# Shaping a helical minibinder against a MogA/MoaB family protein

An arginine, charged and flexible beside a helical face rich in valine and alanine, marks one end of the site studied here. It belongs to the target, a MogA/MoaB family molybdenum cofactor biosynthesis protein from Actinomycetota.

Target sequence: MADLHSSSTHSAASQPDPAPQLEAKVLTVSDGVVHGAREDRSGVALVAAVTAAGFSVVDHQVTADGIENVAASLRSMCDEFSGLVISTGGTGFTHRDLTPEGTKLVIDREAPGLAEAMRLVNPLGRLSRGIAGTAGDAIVVNTPGSTKGCVECFEAIADVLPHAVRLLAGTPTDH

Starting minibinder, 63 residues: SREELLARLAHNRRIRARTYDILASLVEKYGDDDPEAAAEARKQMKKLQKEMKEIEEAMRALQ

Co-folded model of the target and the binder:
């Protein structure tokens, strides 16, 4: 693996890593993207940022806003999956911003420290209603819908996510 | 064991190929509307290609 001076992370640096690569799935929550009214800019940025942090992004989905849409997508993405499931969109205060409510139907334990760290990246972060938690062996996190916001929020916790995912999967199947 | 190492290398190459395909699709579909995000995604795609080539070389060396 080629690594441009990122030697302080837990991700592989500059050689093939025989250990299993940590996986991620990305969910864009946006009526506008689903209906073709706008492009999935945040999805592009978030997949790139998660990849840069050393995860392999193995799935990217787009769903409309709403509790049931979010819950169905997250449930499917977390099924028999160990890794990061990260969403962008639906964390604000409009009537259609229901990603946290959909996420609550899927997670089994909350991880409020992750959500708090993400909100602290800038002064407007306090307006995010995003949550984080576990679903089986997956870590689920919500990020804002803006390109800058979702990347900044992810980067605020990127350094601890590999450890968290490995701890959650700490009943090893890898011998 | 050598078999376990080969299997892990093959797995790691396969999921890198999957990540590459996801990034390529996103850049194709959406990249014109956010050139900065597209440039970063293309940078990651190049890095993935290099890593997959290194994995292939490591696998070949273990045969």
């Amino acid at each position: 693996m080629a690594d441009l001076h990122s030697s302080s992370t837990h991700s592989a640096a500059s050689q093939p890593d025989p250990a299993p690569q940590l996986e991620a799935k990305v969910l864009t929550v946006s009526d506008g993207v689903v209906h073709g009214a706008r492009e999935d800019r945040s999805g592009v940025a978030l997949v790139a940022a998660v990849t840069a942090a050393g995860f392999s992004v193995v799935d990217h989905q787009v769903t409309a806003d709403g509790i049931e849409n979010v819950a169905a997508s997250l449930r499917s993405m977390c099924d028999e999956f160990s890794g990061l499931v990260i969403s962008t969109g639906g964390t604000g205060f409009t009537h259609r911003d229901l990603t946290p409510e959909g996420t609550k139907l899927v997670i089994d334990r909350e991880a409020p420290g992750l959500a708090e760290a993400m909100r602290l990246v800038n002064p407007l972060g306090r307006l995010s209603r995003g949550i984080a938690g576990t679903a089986g062996d997956a870590i689920v996190v919500n990020t804002p819908g803006s390109t800058k916001g979702c990347v900044e929020c992810f980067e605020a916790i990127a350094d601890v996510l590999p450890h968290a995912v490995r701890l959650l999967a700490g009943t090893p199947t890898d011998h | 064991s050598r078999e376990e190492l080969l299997a892990r290398l093959a797995h790691n190459r396969r999921i890198r190929a999957r990540t590459y395909d996801i990034l390529a699709s996103l850049v194709e579909k959406y990249g014109d509307d956010d050139p900065e995000a597209a440039a970063e995604a293309r940078k990651q795609m190049k890095k993935l290609q290099k890593e997959m080539k290194e994995i292939e070389e490591a696998m070949r060396a273990l045969q």

The binder's first helix runs along target residues 56 to 60 and the helix bearing that arginine, R41, which the binder's connecting loop reaches. Its second helix covers target T51 and A52. Every structure and outcome described here is computed, not measured.

## 1. R16S + A58V

Binder R16, in the first helix, hydrogen-bonds to target Q21, while binder A58, in the second, makes no steady contact. The variant ranks far lower than the start and cannot be placed reliably. Serine may be too short to keep that bond.

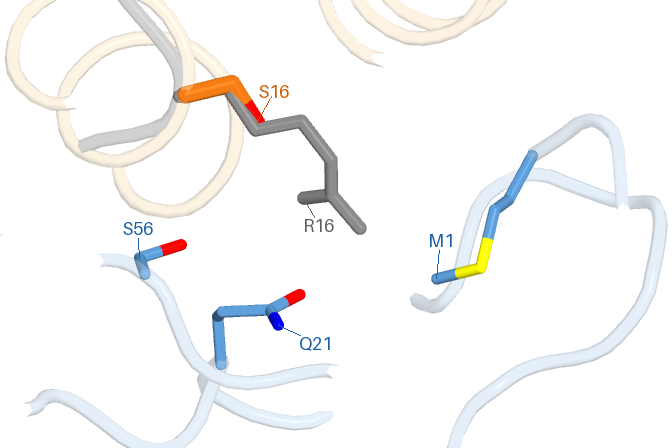
Binder R16S near target Q21 and S56, with the old side chain gray, the new one orange and target residues blue. Only one of the repeated predictions is pictured each time, with dashes for its possible hydrogen bonds; the text counts only contacts that most of the models share.

## 2. E4M + R16V + D34K

Binder E4 has no steady partner, R16 bonds to target Q21, and loop residue D34 rests against target R41. This design also ranks far lower, with no dependable complex. Valine cannot supply the side-chain bond, and lysine may repel the target arginine.

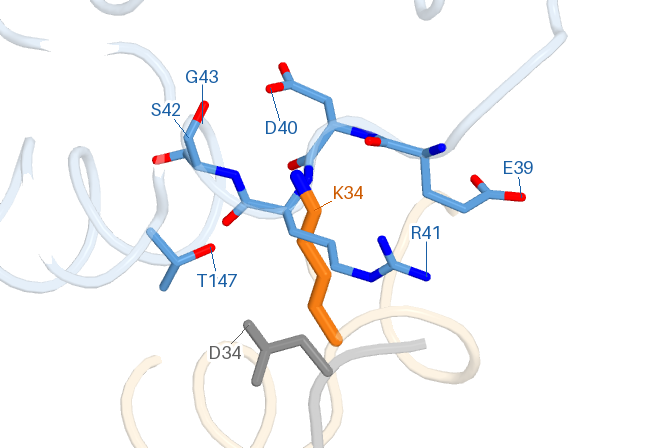
Binder D34K near target E39, D40 and R41.

## 3. N12L + E40D + I55M

Binder N12 hydrogen-bonds to the backbone of target D17, A19 and Q21, whereas binder E40 and I55 only graze the target. The result ranks far lower, its placement uncertain. Losing the asparagine amide is one possible cause.

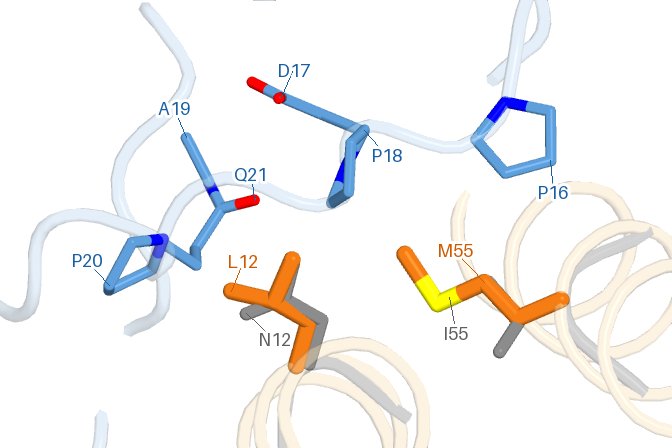
Binder N12L + I55M beside target P16 to Q21.

## 4. L26P + I55V

Binder L26 nestles against target V44, V47 and H60, and I55 brushes target P16. Ranking far lower, the variant finds no convincing position. Proline probably both distorts the first helix and removes hydrophobic packing.

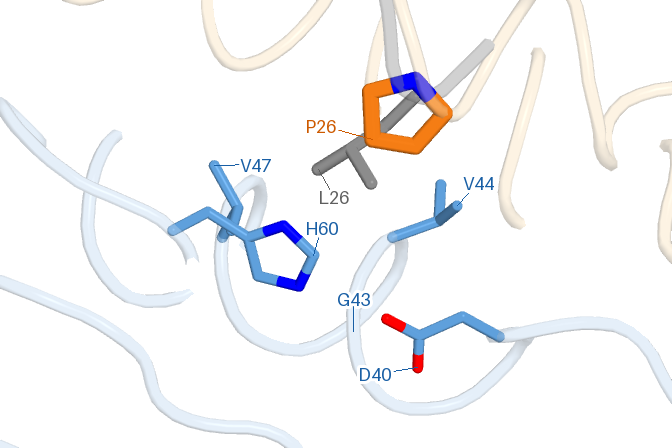
Binder L26P facing target V44, V47 and H60.

## 5. R18N + L23I + Q44E

Binder R18 lies against target V58 and bonds to its backbone, L23 covers target V47 and A48, and Q44 meets target T51 and A52. Together the mutations rank far lower, leaving the complex unresolved. Asparagine's shorter reach and isoleucine's branching could each contribute.

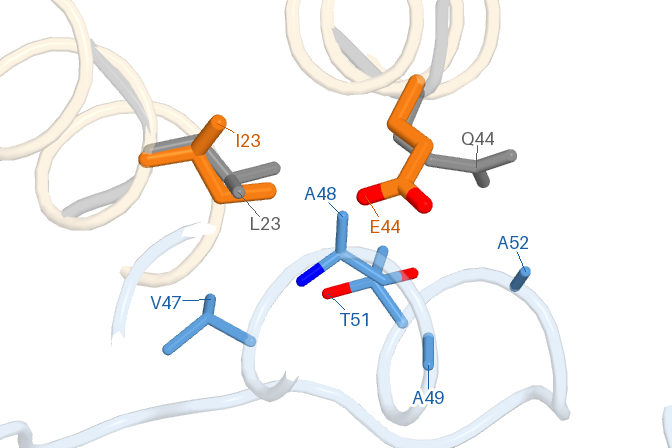
Binder L23I + Q44E near target V47, A48, T51 and A52.

## 6. R18L + T19F

Binder R18 bonds to the backbone of target V58, and T19 to that of target V57 while touching target T51. The pair ranks far lower, without a reliable arrangement. Neither new side chain can hydrogen-bond, and phenylalanine may crowd the interface.

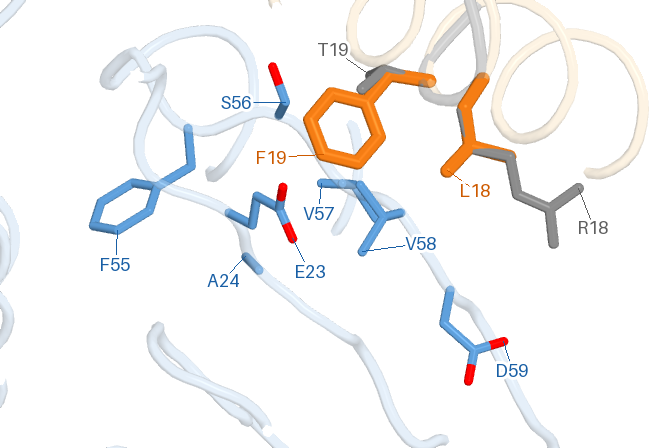
Binder R18L + T19F along target S56, V57 and V58.

## 7. Y30K + A38V + E40F

Binder Y30 leans on target E39, D40 and V44. In the second helix, A38 grazes target V44, and E40 skims target A48 and A52. The variant ranks higher and becomes the current lead.

F40 now packs against both alanines, plausibly suiting their methyl groups better than a carboxylate. K30 only brushes target E39, and V38 remains peripheral. The binder shifts, losing N12's bonds to target A19 and Q21 and L26's contact with target H60. No single mutation can take the credit.

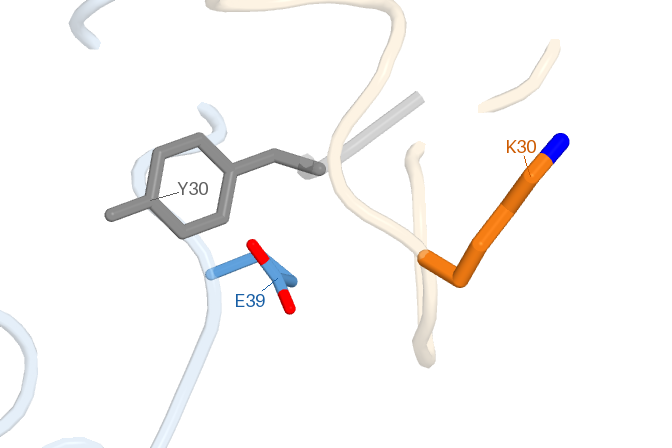
Binder Y30K beside target E39.

## 8. I15V + K30L

Binder I15 contacts target Q21, E23, S56 and V58, while K30 hardly reaches target E39. This design ranks higher, and both mutations are carried forward.

V15 keeps its predecessor's partners except target E23, and L30 settles against target E39, R41 and V44. Binder L26 regains target H60, D33 forms a salt bridge with target R41, and Q44 meets target T51, although A37 leaves target A45. Leucine may improve nonpolar packing here, but its effect is not isolated.

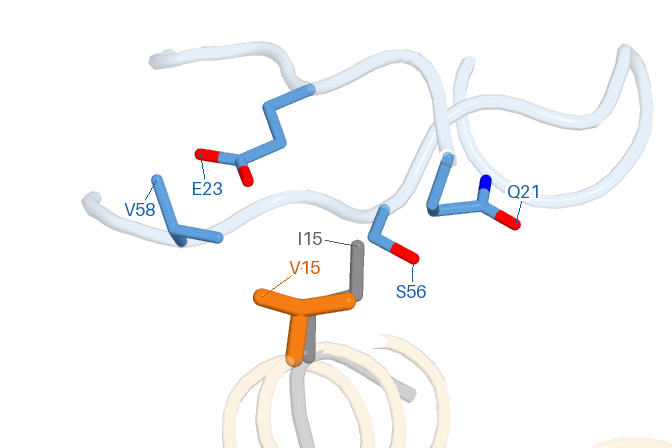
Binder I15V among target Q21, E23, S56 and V58.

## 9. R18L + L23V + Q44F

Binder R18 bonds to target V58, L23 covers target V47 and A48, and Q44 spans target A48, T51 and A52. Against the current lead the variant ranks far lower, with no trustworthy placement. A lost backbone bond and thinner packing at position 23 are plausible causes.

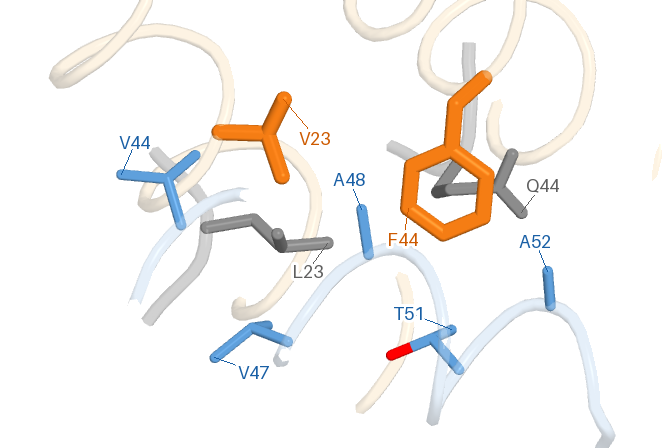
Binder L23V + Q44F near target V47, A48, T51 and A52.

## 10. R18E + I22A + L30K

Binder R18 holds target V58, I22 lies across target V57 to D59, and L30 touches target E39, R41 and V44. The combination ranks far lower and yields no clear complex. Glutamate cannot donate arginine's hydrogen bond, and the other mutations probably strip away hydrophobic contact.

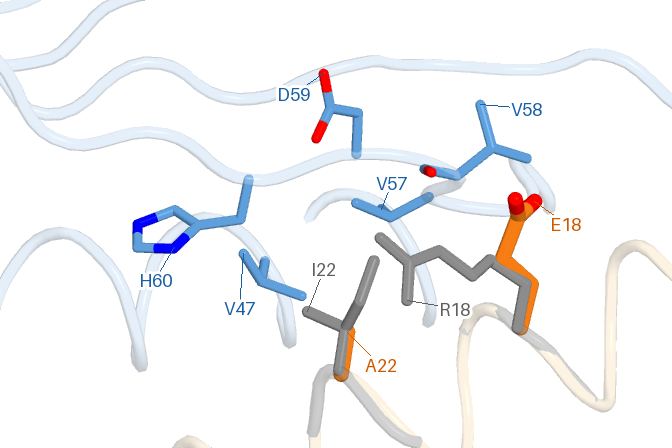
Binder R18E + I22A beside target V57, V58 and D59.

## 11. S1A + T19V + F40P

Binder S1 has no steady contact, T19 bonds to the backbone of target V57, and F40 covers target A48 and A52. The design ranks far lower, its position undefined. Valine mimics threonine's shape without the hydroxyl, but proline in the second helix could equally be responsible.

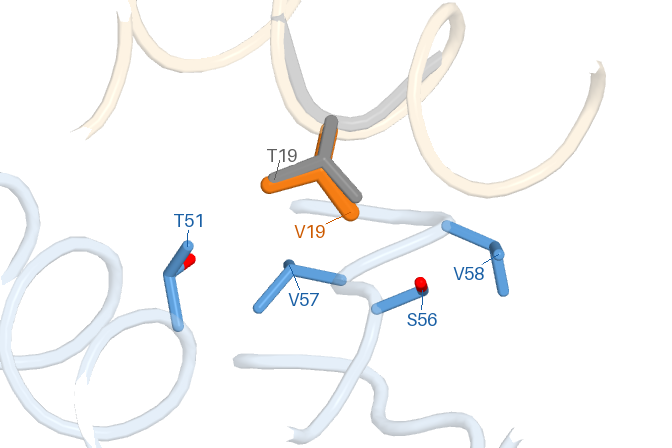
Binder T19V near target T51 and V57.

## 12. N12F + K29R

Binder N12 now only skims target P18, A19 and Q21, and K29 grazes target E39. The variant ranks lower. F12 packs against target P20 and Q21, and F40 gains target A49, so the contacts do not explain the decline.

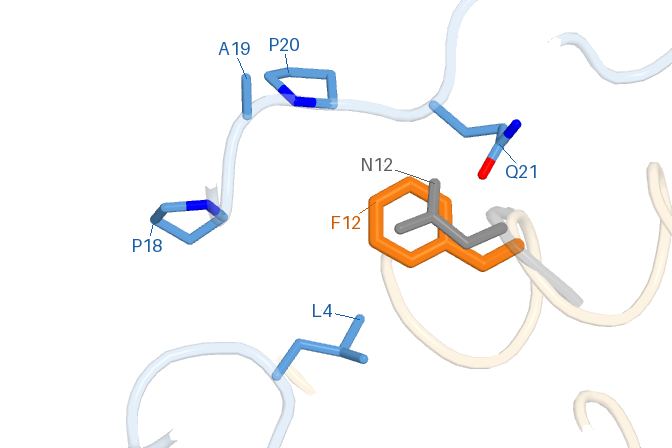
Binder N12F beside target P18 to Q21.

## 13. K29Q + D33Q

Binder K29 brushes target E39, while D33 touches that glutamate and pairs with target R41. The ranking is essentially unchanged, and the current lead stays. Q33 keeps the glutamate contact without the salt bridge, suggesting that the bridge is dispensable.

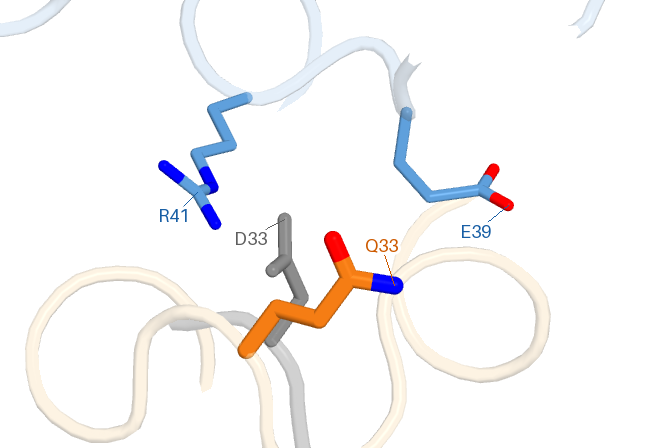
Binder D33Q with target E39 and R41.

## 14. V15S + L30Y + A41K

Binder V15 sits against target Q21, S56 and V58, L30 against target E39, R41 and V44, and A41 just reaches target V44 and A48. This set ranks far lower, with no settled placement. The starting design accommodates Y30, so suspicion falls more on serine's reduced packing or lysine's bulk and charge.

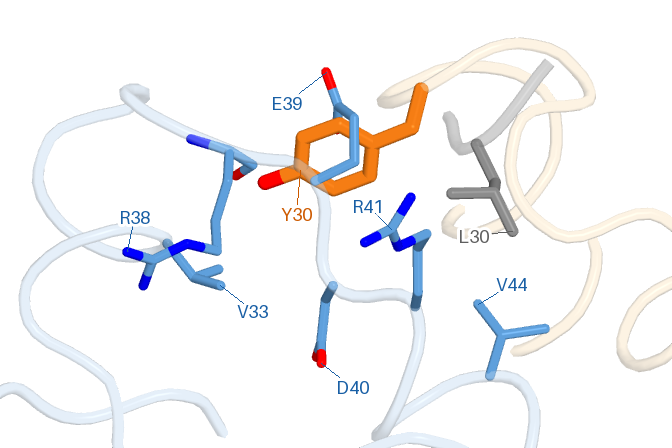
Binder L30Y near target E39, R41 and V44.

## 15. K29H + F40W

Binder K29 lies at the rim near target E39, and F40 rests on target A48 and A52. The variant ranks far lower and cannot be positioned with confidence. Tryptophan may be too large here, although histidine's share is unknown.

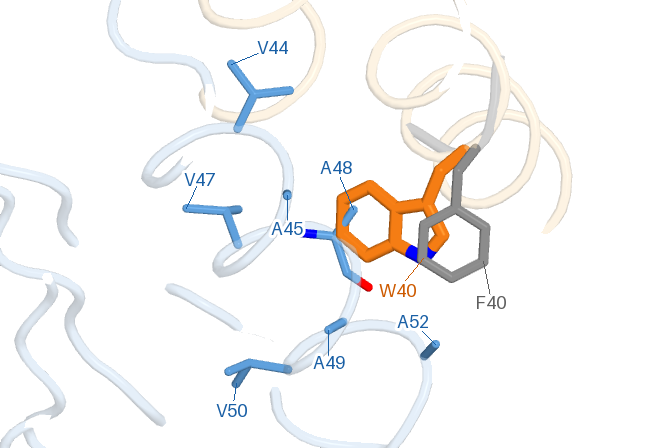
Binder F40W over target A48, A49 and A52.

## 16. F40E + K47R

Binder F40 covers target A48 and A52, and K47 grazes the latter. The design ranks about level with the current lead, which is retained. E40 still meets target A48, while R47 bonds to the backbone of target T51. Either this bond offsets the lost ring, or the ring contributes little.

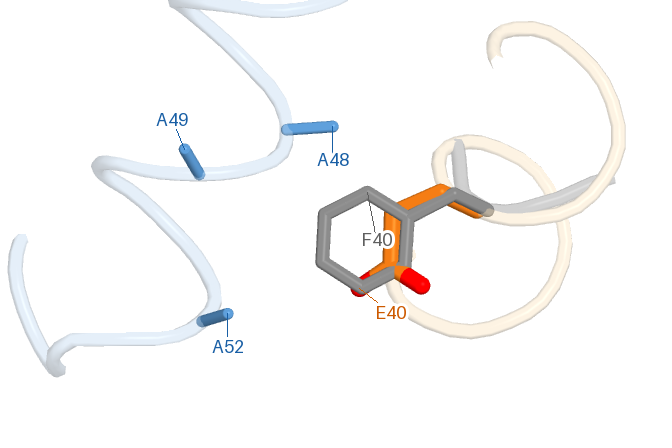
Binder F40E over target A48, A49 and A52.

## 17. K29E + L30M

Binder K29 lightly touches target E39, and L30 packs against target E39, R41 and V44. The pair ranks far lower. M30 keeps only target R41, L26 loses target H60, and D33 loses target E39 and its salt bridge. Repulsion between binder E29 and target E39, or a poorer methionine fit, may loosen this end.

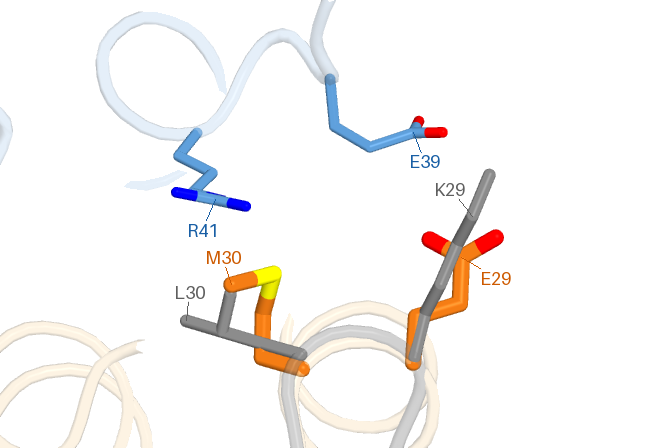
Binder K29E + L30M beside target E39 and R41.

## 18. N12F + K47V

Binder N12 skims target P18, A19 and Q21, and K47 brushes target A52. This variant ranks lower. F12 meets target Q21, F40 gains target A49, and V47 has no steady partner. Taken with round 12, this hints that phenylalanine is unwelcome at position 12.

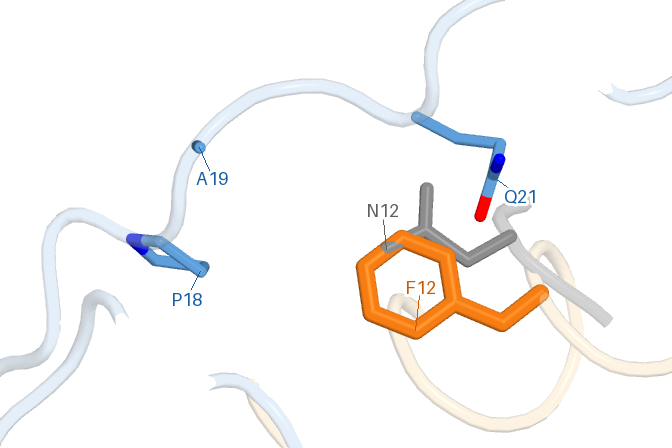
Binder N12F near target P18, A19 and Q21.

## 19. V15Q + Q44F

Binder V15 contacts target Q21, S56 and V58, and Q44 lies across target A48, T51 and A52. The design ranks far lower.

Q15 bonds to target E23 and the Q21 backbone but leaves target V58, while F44 retains only target A52. Binder N12 gains loop contacts, yet H11 and R16 lose their bonds to target E23 and Q21, and L48 leaves target T51. The new polar contacts apparently fail to repay these losses.

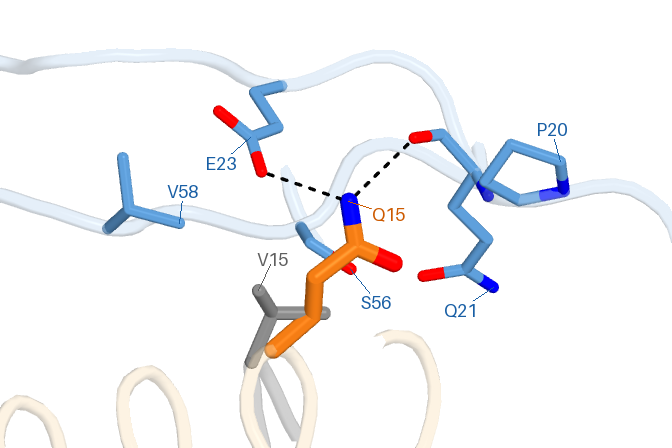
Binder V15Q among target Q21, E23, S56 and V58.

## What the target wants from a binder

The best design comes from round 8. It carries I15V + Y30L + A38V + E40F, ranks far higher than the start, and has a confidently predicted interface.

Final sequence: SREELLARLAHNRRVRARTYDILASLVEKLGDDDPEAVAFARKQMKKLQKEMKEIEEAMRALQ

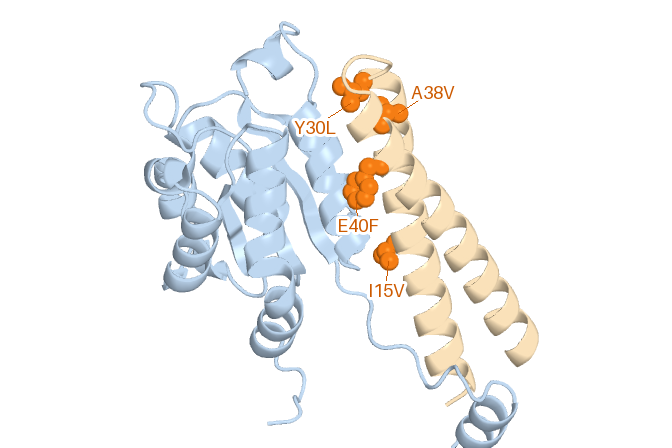
The final complex, with the target pale blue, the binder pale orange and side chains differing from the start as orange spheres.

The predictions favor a first helix with aliphatic residues at binder positions 15, 22, 23, 26 and 30, covering target V58, V57, V47 and V44. Hydrogen-bonding side chains accompany this stripe: binder R18 and T19 engage the backbone of target V58 and V57, while H11 and R16 reach target E23 and Q21. On the second helix, F40, Q44 and L48 cover target A48, T51 and A52, though binder E40 with R47 serves about as well. The loop's salt bridge appears optional.

The predictions disfavor helical prolines, loss of hydrogen-bonding reach at binder positions 16, 18 and 19, polar residues at 15, phenylalanine at 12 or 44, tryptophan at 40, and E29 paired with M30. Because every round combines mutations, these individual preferences remain inferences.